# Side-chain requirements for a minibinder against an MmcQ/YjbR family protein

The site studied here, on an MmcQ/YjbR family DNA-binding protein from Euryhalocaulis, poses a problem of mixed chemistry. Proline, methionine and aromatic side chains lie among lysines and an arginine, so a binder must cover nonpolar surface while accommodating positive charge close by. The starting design is an acidic, helical minibinder of 92 residues. All structures and binding outcomes described here are predicted by computation, and none has been measured.

Target sequence: MTLDEFNAACGALQATDLTHPFGPETFIWKVGGKMFAGGSQPAGQGFAKVSFKVPDDTFEILTQEDGVIPAPYMARAKWIQVATADGMANDAIADYLAFSHKTYAAKLTRAKRAELGLD

Starting binder sequence: EELEEELEEVKEELDEILADLKEFIKENEDKLNKENLEEFLEFLEDMKDDLVDGIEEQFDFKDDDEEFSELFKEVEEELDELKKEVRRKVEQ

The predicted pose of the binder on its target:
Amino acid sequence: MTLDEFNAACGALQATDLTHPFGPETFIWKVGGKMFAGGSQPAGQGFAKVSFKVPDDTFEILTQEDGVIPAPYMARAKWIQVATADGMANDAIADYLAFSHKTYAAKLTRAKRAELGLD
Amino acid sequence: EELEEELEEVKEELDEILADLKEFIKENEDKLNKENLEEFLEFLEDMKDDLVDGIEEQFDFKDDDEEFSELFKEVEEELDELKKEVRRKVEQ
């Protein structure tokens, strides 16, 4: 998945916004103020390293695959990083981004979800 | 007995989380400036929340347990001190 494809997929999800906590080359996406995905493109690479939360039992399966690792510093929270171009198919990444988004949207208050149109 | 073992396990996990947060700050402090400082501090808080939530789910304890509550409060206080230090370094 390219960085443009990653950002398009995240931006298409409801009530999201983009931040750059490590400078203009890193992309952290939030839903209602909660982060759900991150991406950056290594220099000279045609793909982005992307990270997001997955279901607990899925985490154990996915991190055994070539090109998918526990996300640095976020393994305890069951985040993975797709670290290579062939680590995961684009449609699978899009499905997990939607799962991560839904998971964090569910942690918002009922009032906040109603405000953002996420109920 | 069993509660004491759980408290020790929770404390070890929280200490590891704090160590990871400190290392993450060290690895990224050169990228920080006045423009991204607030977003970075919010990111640290999000990291802590997610990592701590995993512990709360793993050990399934109740909010009214004072000993567990004190351990989580210590993490909040330590992160607040780390955030103050980061802010001071960037604003120099």

The binder's first helix runs past target Phe22, Tyr73 and Arg76. Its second helix crosses the target from Pro21, over Ile28 and Met35, to Tyr104 and Lys107. Each mutant is built on and compared with the reference, meaning the best design so far, initially the starting sequence.

## 1. E13D/E16M/E39M/E42K

The E13D/E16M/E39M/E42K mutant is likely to bind the target less avidly than the reference. In the binder's first helix, Glu13 and Glu16 both form salt bridges with target Arg76; the shorter Asp13 loses steady contact, and Met16 merely rests against the arginine. In the second helix, Met39 gives up a hydrogen bond to the backbone of target His20, while Lys42 replaces a salt bridge to target Lys30 with like charges in proximity. Poorer electrostatic pairing is a plausible cause, although no substitution is isolated. The reference stands.

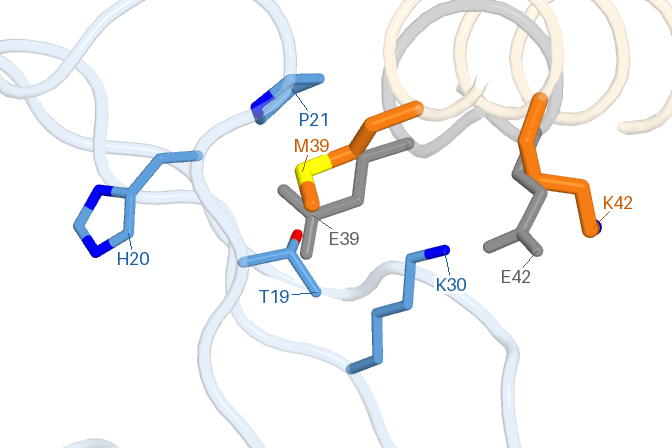
E39M and E42K beside target Thr19, His20, Pro21 and Lys30, with old side chains in gray, new ones in orange and target residues in blue. In every panel, a dashed line is a polar contact in that particular model; a bond that most other predictions lack is treated as absent in the text.

## 2. F43E

Set against the reference, F43E is predicted to bind far more weakly. Binder Phe43, in the second helix, lies on a nonpolar patch formed by target Pro21, Phe22, Ile28 and Met35, which glutamate only grazes. The first helix also loses some packing against target Tyr73 and Arg76. A carboxylate is costly to desolvate and covers less surface than a ring, which probably explains the large loss. Phenylalanine is retained.

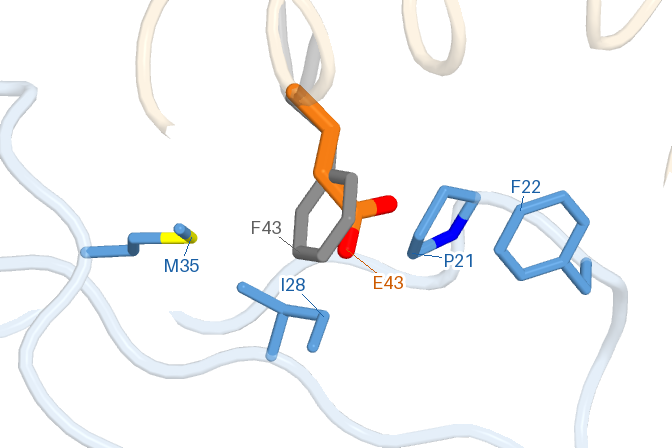
F43E with target Pro21, Phe22, Ile28 and Met35.

## 3. V10A/E23K/F43Y/L79I

With the reference as the baseline, V10A/E23K/F43Y/L79I leaves predicted affinity about unchanged. Binder Tyr43 covers the same patch as phenylalanine, and Lys23 lies against target Tyr73 as glutamate does. Binder positions 10 and 79 have no steady target contact before or after. The patch apparently accepts either aromatic ring, though offsetting effects cannot be excluded. Nothing is carried forward.

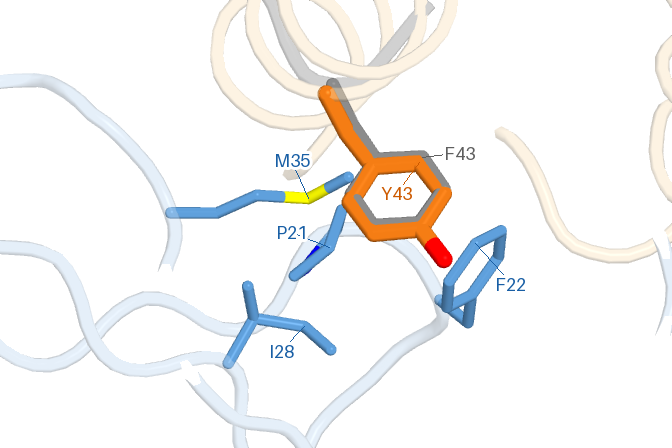
F43Y with target Pro21, Phe22, Ile28 and Met35.

## 4. N36S/D50I

The N36S/D50I mutant is expected to bind less avidly than the reference. Shortening binder Asn36 to serine removes most of its contact with target Pro21. Further along the second helix, Ile50 adds target Met35 and Trp79 to its nonpolar neighbours but cannot keep the hydrogen bond from Asp50 to target Tyr104. The salt bridge to target Lys107 also passes from binder Asp53 to Glu57. Either substitution could be responsible, and both are dropped.

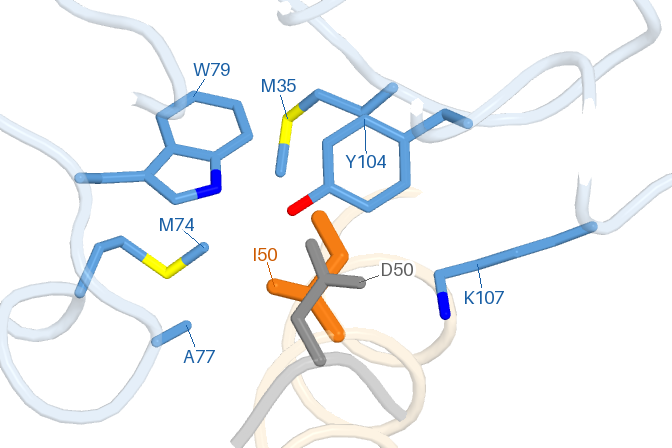
D50I with target Met35, Met74, Trp79, Tyr104 and Lys107.

## 5. E16Y

E16Y and the reference are predicted to bind about equally. Binder Tyr16 trades the salt bridge with target Arg76 for packing against it, while neighbouring Ile17 loses its own contact with the arginine. Aromatic rings associate well with guanidinium groups, so the new contact may compensate; alternatively, this ion pair may contribute little. The reference keeps glutamate.

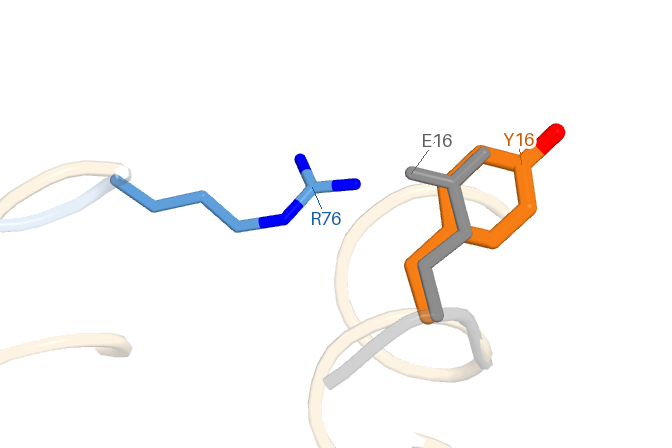
E16Y with target Arg76.

## 6. N36E

Relative to the reference, N36E lowers predicted affinity. Binder Glu36 exchanges the asparagine's packing on target Pro21 for a hydrogen bond to the backbone of target Gly23. Meanwhile, binder Asp20 and Asn28 lose contact with target Tyr73 and Phe22, respectively. The new bond seemingly fails to repay the lost packing. Since the weaker serine-containing mutant also withdraws from the proline, that contact may matter, and Asn36 stays.

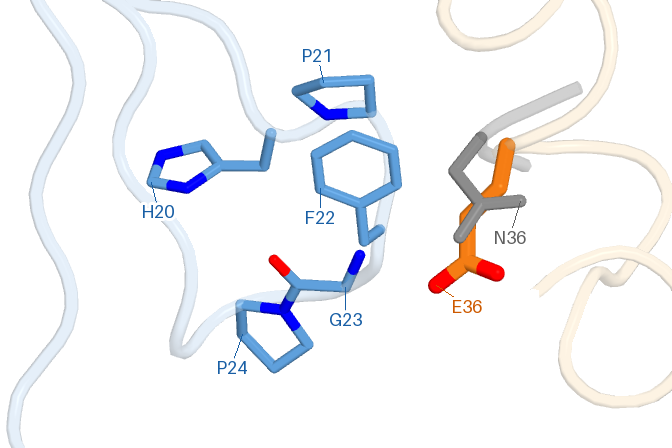
N36E beside the target loop from His20 to Pro24.

## 7. D53M

The D53M mutant is likely to bind about as well as the reference. Binder Asp53, in the second helix, forms a salt bridge with target Lys107, whereas methionine simply packs against the lysine. Ion pairs at the edge of an interface compete with water and often yield little net energy, which could explain this tolerance. The substitution is not adopted.

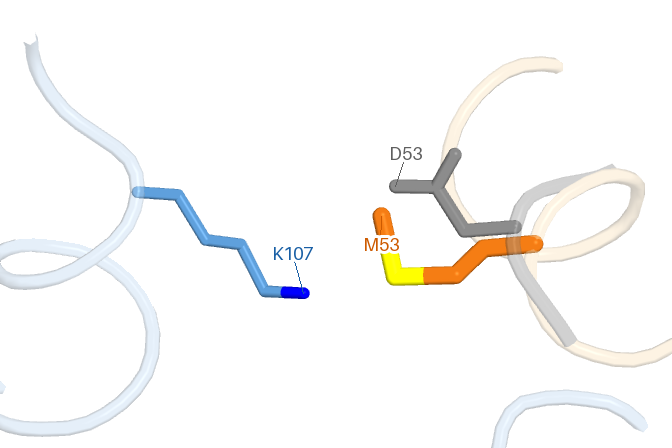
D53M with target Lys107.

## 8. E27K

Compared with the reference, E27K shows essentially the same predicted binding. Binder Glu27, in the first helix, both hydrogen-bonds to and lies against target Tyr73, while lysine makes only glancing contact. That a charge reversal passes without apparent penalty suggests that this interaction is dispensable. The reference is unchanged.

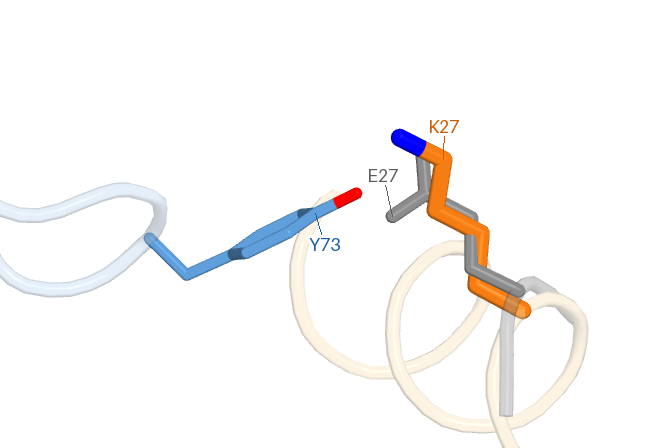
E27K with target Tyr73.

## 9. N28K/F43Y

Taking the reference as the baseline, N28K/F43Y raises predicted affinity. Binder Lys28 contacts target Phe22 as asparagine does, and Tyr43 preserves the aromatic coverage of the nonpolar patch. Elsewhere, binder Asp46 gains a hydrogen bond to the backbone of target Met35, and Asp20 leaves target Tyr73.

Lysine's long chain and positive charge could suit the phenylalanine ring. The neutral outcome of mutant 3, which also carries F43Y, hints at a role for N28K, but neither substitution is tested alone. This mutant becomes the reference.

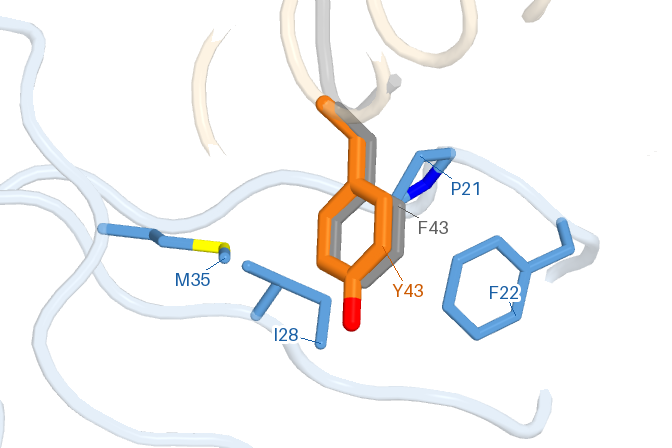
F43Y with target Pro21, Phe22, Ile28 and Met35.

## 10. E39R/D46P

The E39R/D46P mutant is expected to bind far less avidly than the reference. Binder Arg39 retains only marginal contact with target His20 and Pro21. Binder Pro46 forfeits both the salt bridge to target Lys30 and the hydrogen bond to the Met35 backbone, and binder Asn36 and Phe40 come away from target Pro21. Proline lacks the amide hydrogen needed within a helix and may distort this one, while arginine brings positive charge to an already basic site. Their effects cannot be separated, and neither is kept.

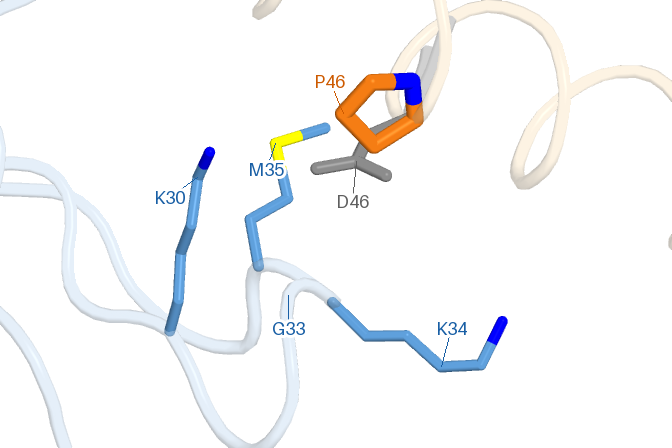
D46P with target Lys30, Gly33, Lys34 and Met35.

## 11. F24L/E39D/D50P/D53L

Against the reference, F24L/E39D/D50P/D53L is predicted to bind much more weakly. Binder Leu24 keeps target Tyr73 but loses Phe22, and the shorter Asp39 keeps target Pro21 but loses Thr19 and the His20 backbone. Binder Pro50 abandons the hydrogen bond to target Tyr104, and Leu53 replaces a salt bridge to target Lys107 with packing.

New salt bridges from binder Asp20 and Glu57, to target Arg76 and Lys107 respectively, do not rescue the mutant. A second-helix proline again accompanies lost packing around target Pro21, making it a reasonable but unproven suspect. The reference stands.

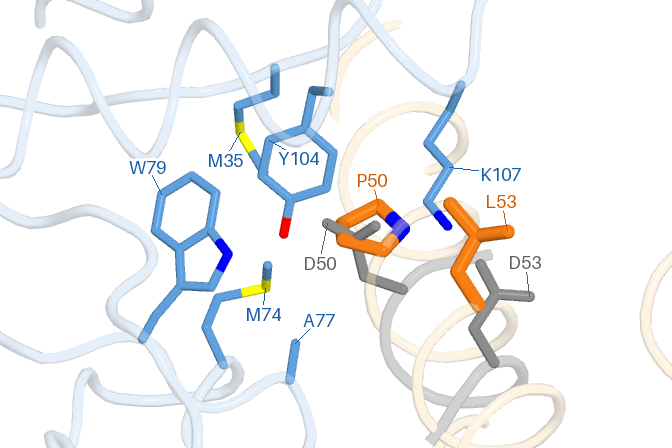
D50P and D53L with target Met74, Trp79, Tyr104 and Lys107.

## 12. E42D/D46Q/L51E/E56L

From the baseline of the reference, E42D/D46Q/L51E/E56L increases predicted affinity. Binder Glu51 preserves the leucine's packing on target Met74 and Arg76, while adding a salt bridge to Arg76 and hydrogen bonds to the backbone of Arg76 and Ala77. Glutamate seems well suited here, since its methylenes can pack while its carboxylate reaches polar partners.

Binder Gln46 keeps the hydrogen bond to the target Met35 backbone and adds contact with Lys34. Binder positions 42 and 46 both surrender their salt bridges to target Lys30, which pairs with binder Glu39 instead. Binder Asp20 also engages target Arg76, whereas Leu56 makes no steady contact. The network around Glu51 is an attractive explanation, but the gain belongs to the whole set, which is carried forward as the reference.

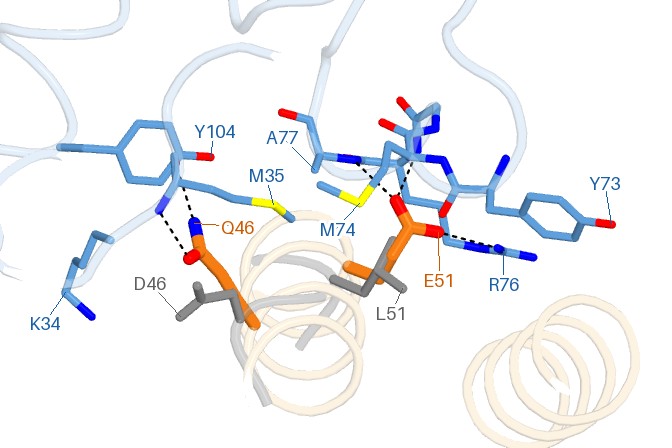
L51E and D46Q with target Lys34, Met35, Met74, Arg76 and Ala77.

## 13. E13A/E39Y/E51D/D53E

The E13A/E39Y/E51D/D53E mutant is likely to bind far less avidly than the reference. Binder Ala13 loses the salt bridge to target Arg76. Binder Asp51 keeps its own but no longer reaches target Met74 or the backbone of Arg76 and Ala77, while Glu53 still pairs with target Lys107.

Binder Tyr39 gives up target Lys30 and occupies the patch that Tyr43 covers in the reference. The binder shifts on the target, and its Phe24 and Lys28 leave target Phe22. Competition between the rings and weaker anchoring at position 51 may both contribute. The mutant is set aside.

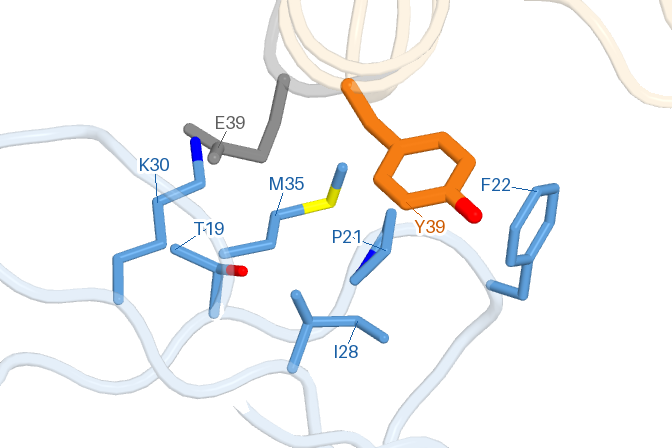
E39Y with target Pro21, Phe22, Ile28, Lys30 and Met35.

## 14. D50I

Beside the reference, D50I is the weaker predicted binder. As in mutant 4, binder Ile50 contacts target Met35, Met74, Trp79 and Tyr104 but loses the hydrogen bond to Tyr104. Binder Glu51 also loses its bond to the target Arg76 backbone, and target Lys30 switches from binder Glu39 to Asp42. Here the substitution is isolated, and it suggests that broader nonpolar contact does not replace the polar interactions at this spot. Asp50 is retained.

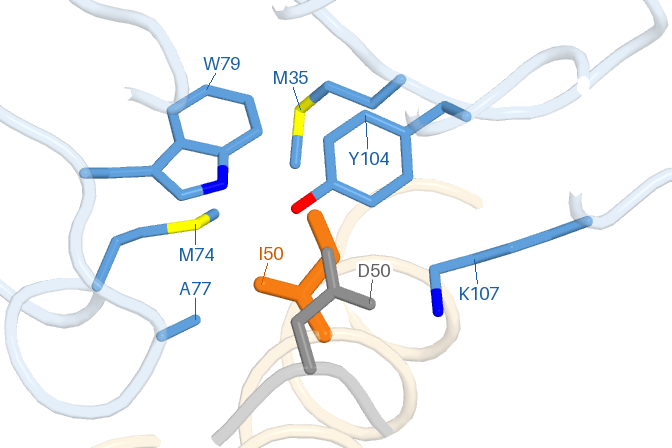
D50I with target Met35, Met74, Trp79, Tyr104 and Lys107.

## 15. E13V/F40L/Y43F/E57K

With the reference as the baseline, E13V/F40L/Y43F/E57K sharply lowers predicted affinity. Binder Val13 loses the salt bridge to target Arg76, Leu40 loses target Pro21, and Phe43 loses target Pro21 and Ile28. Binder Lys57 converts a like-charge approach to target Asp56 into a salt bridge, but this does not offset the losses. Because Phe43 covers the whole patch in the starting design, its poorer fit here may depend on neighbours such as Leu40. None of the substitutions is kept.

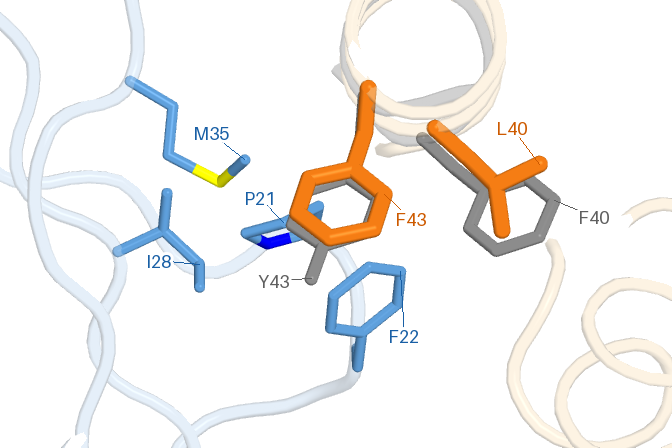
Y43F and F40L with target Pro21, Phe22, Ile28 and Met35.

## 16. E2S

The E2S mutant is expected to bind more avidly than the reference. Binder position 2 lies in a loop at the amino terminus, and neither glutamate nor serine touches the target steadily. Serine can cap the start of a helix, but the contacts do not explain the gain. The substitution is adopted.

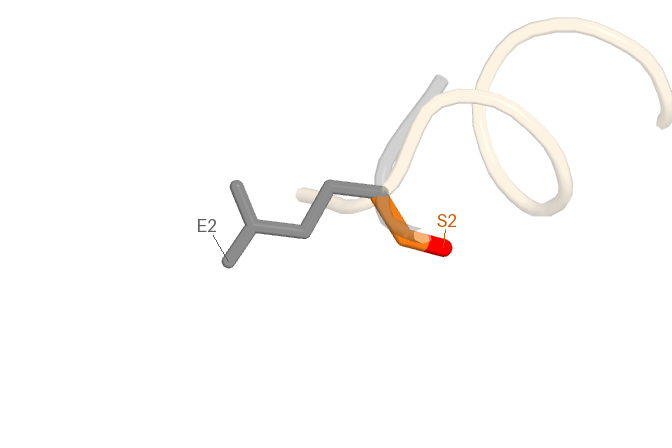
E2S, with no target residue close enough to be drawn.

## The resulting design and the requirements of the site

The best design overall is mutant 16, which carries E2S/N28K/E42D/F43Y/D46Q/L51E/E56L relative to the start. It is predicted to bind far better than the starting design, and its interface is modelled with confidence.

Final binder sequence: ESLEEELEEVKEELDEILADLKEFIKEKEDKLNKENLEEFLDYLEQMKDDEVDGILEQFDFKDDDEEFSELFKEVEEELDELKKEVRRKVEQ

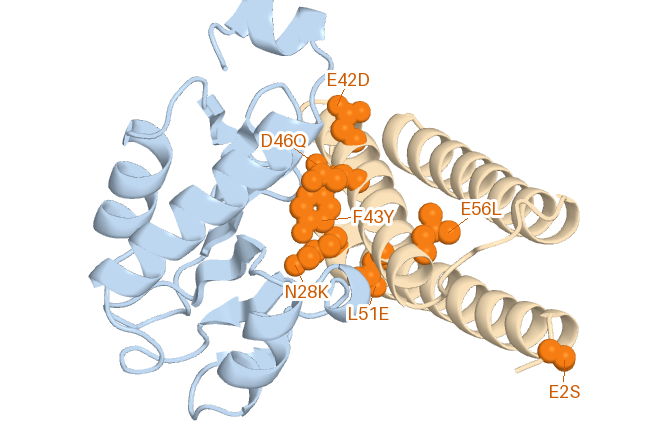
The whole final complex, with the target in pale blue, the binder in pale orange and side chains that differ from the start as orange spheres.

The predictions favor an aromatic residue at binder position 43, over target Pro21, Phe22, Ile28 and Met35. They also favor Asn36 beside target Pro21 and Asp50 bonded to target Tyr104. On evidence from combined substitutions only, they support binder Phe24, Lys28 and Phe40 around target Phe22, Gln46 at the target Met35 backbone, and glutamates at positions 13 and 51 for target Arg76 and at position 39 for target Lys30. Binder positions 16, 27 and 53 appear more permissive.

The substitutions most clearly to avoid are glutamate at binder positions 43 or 36 and isoleucine at position 50. Proline within the second helix, lysine facing target Lys30, and arginine or tyrosine at position 39 are also suspect. Overall, the predictions favor aromatic cover for the nonpolar patch, flanked by polar side chains that reach the target's backbone, Tyr104 and Arg76.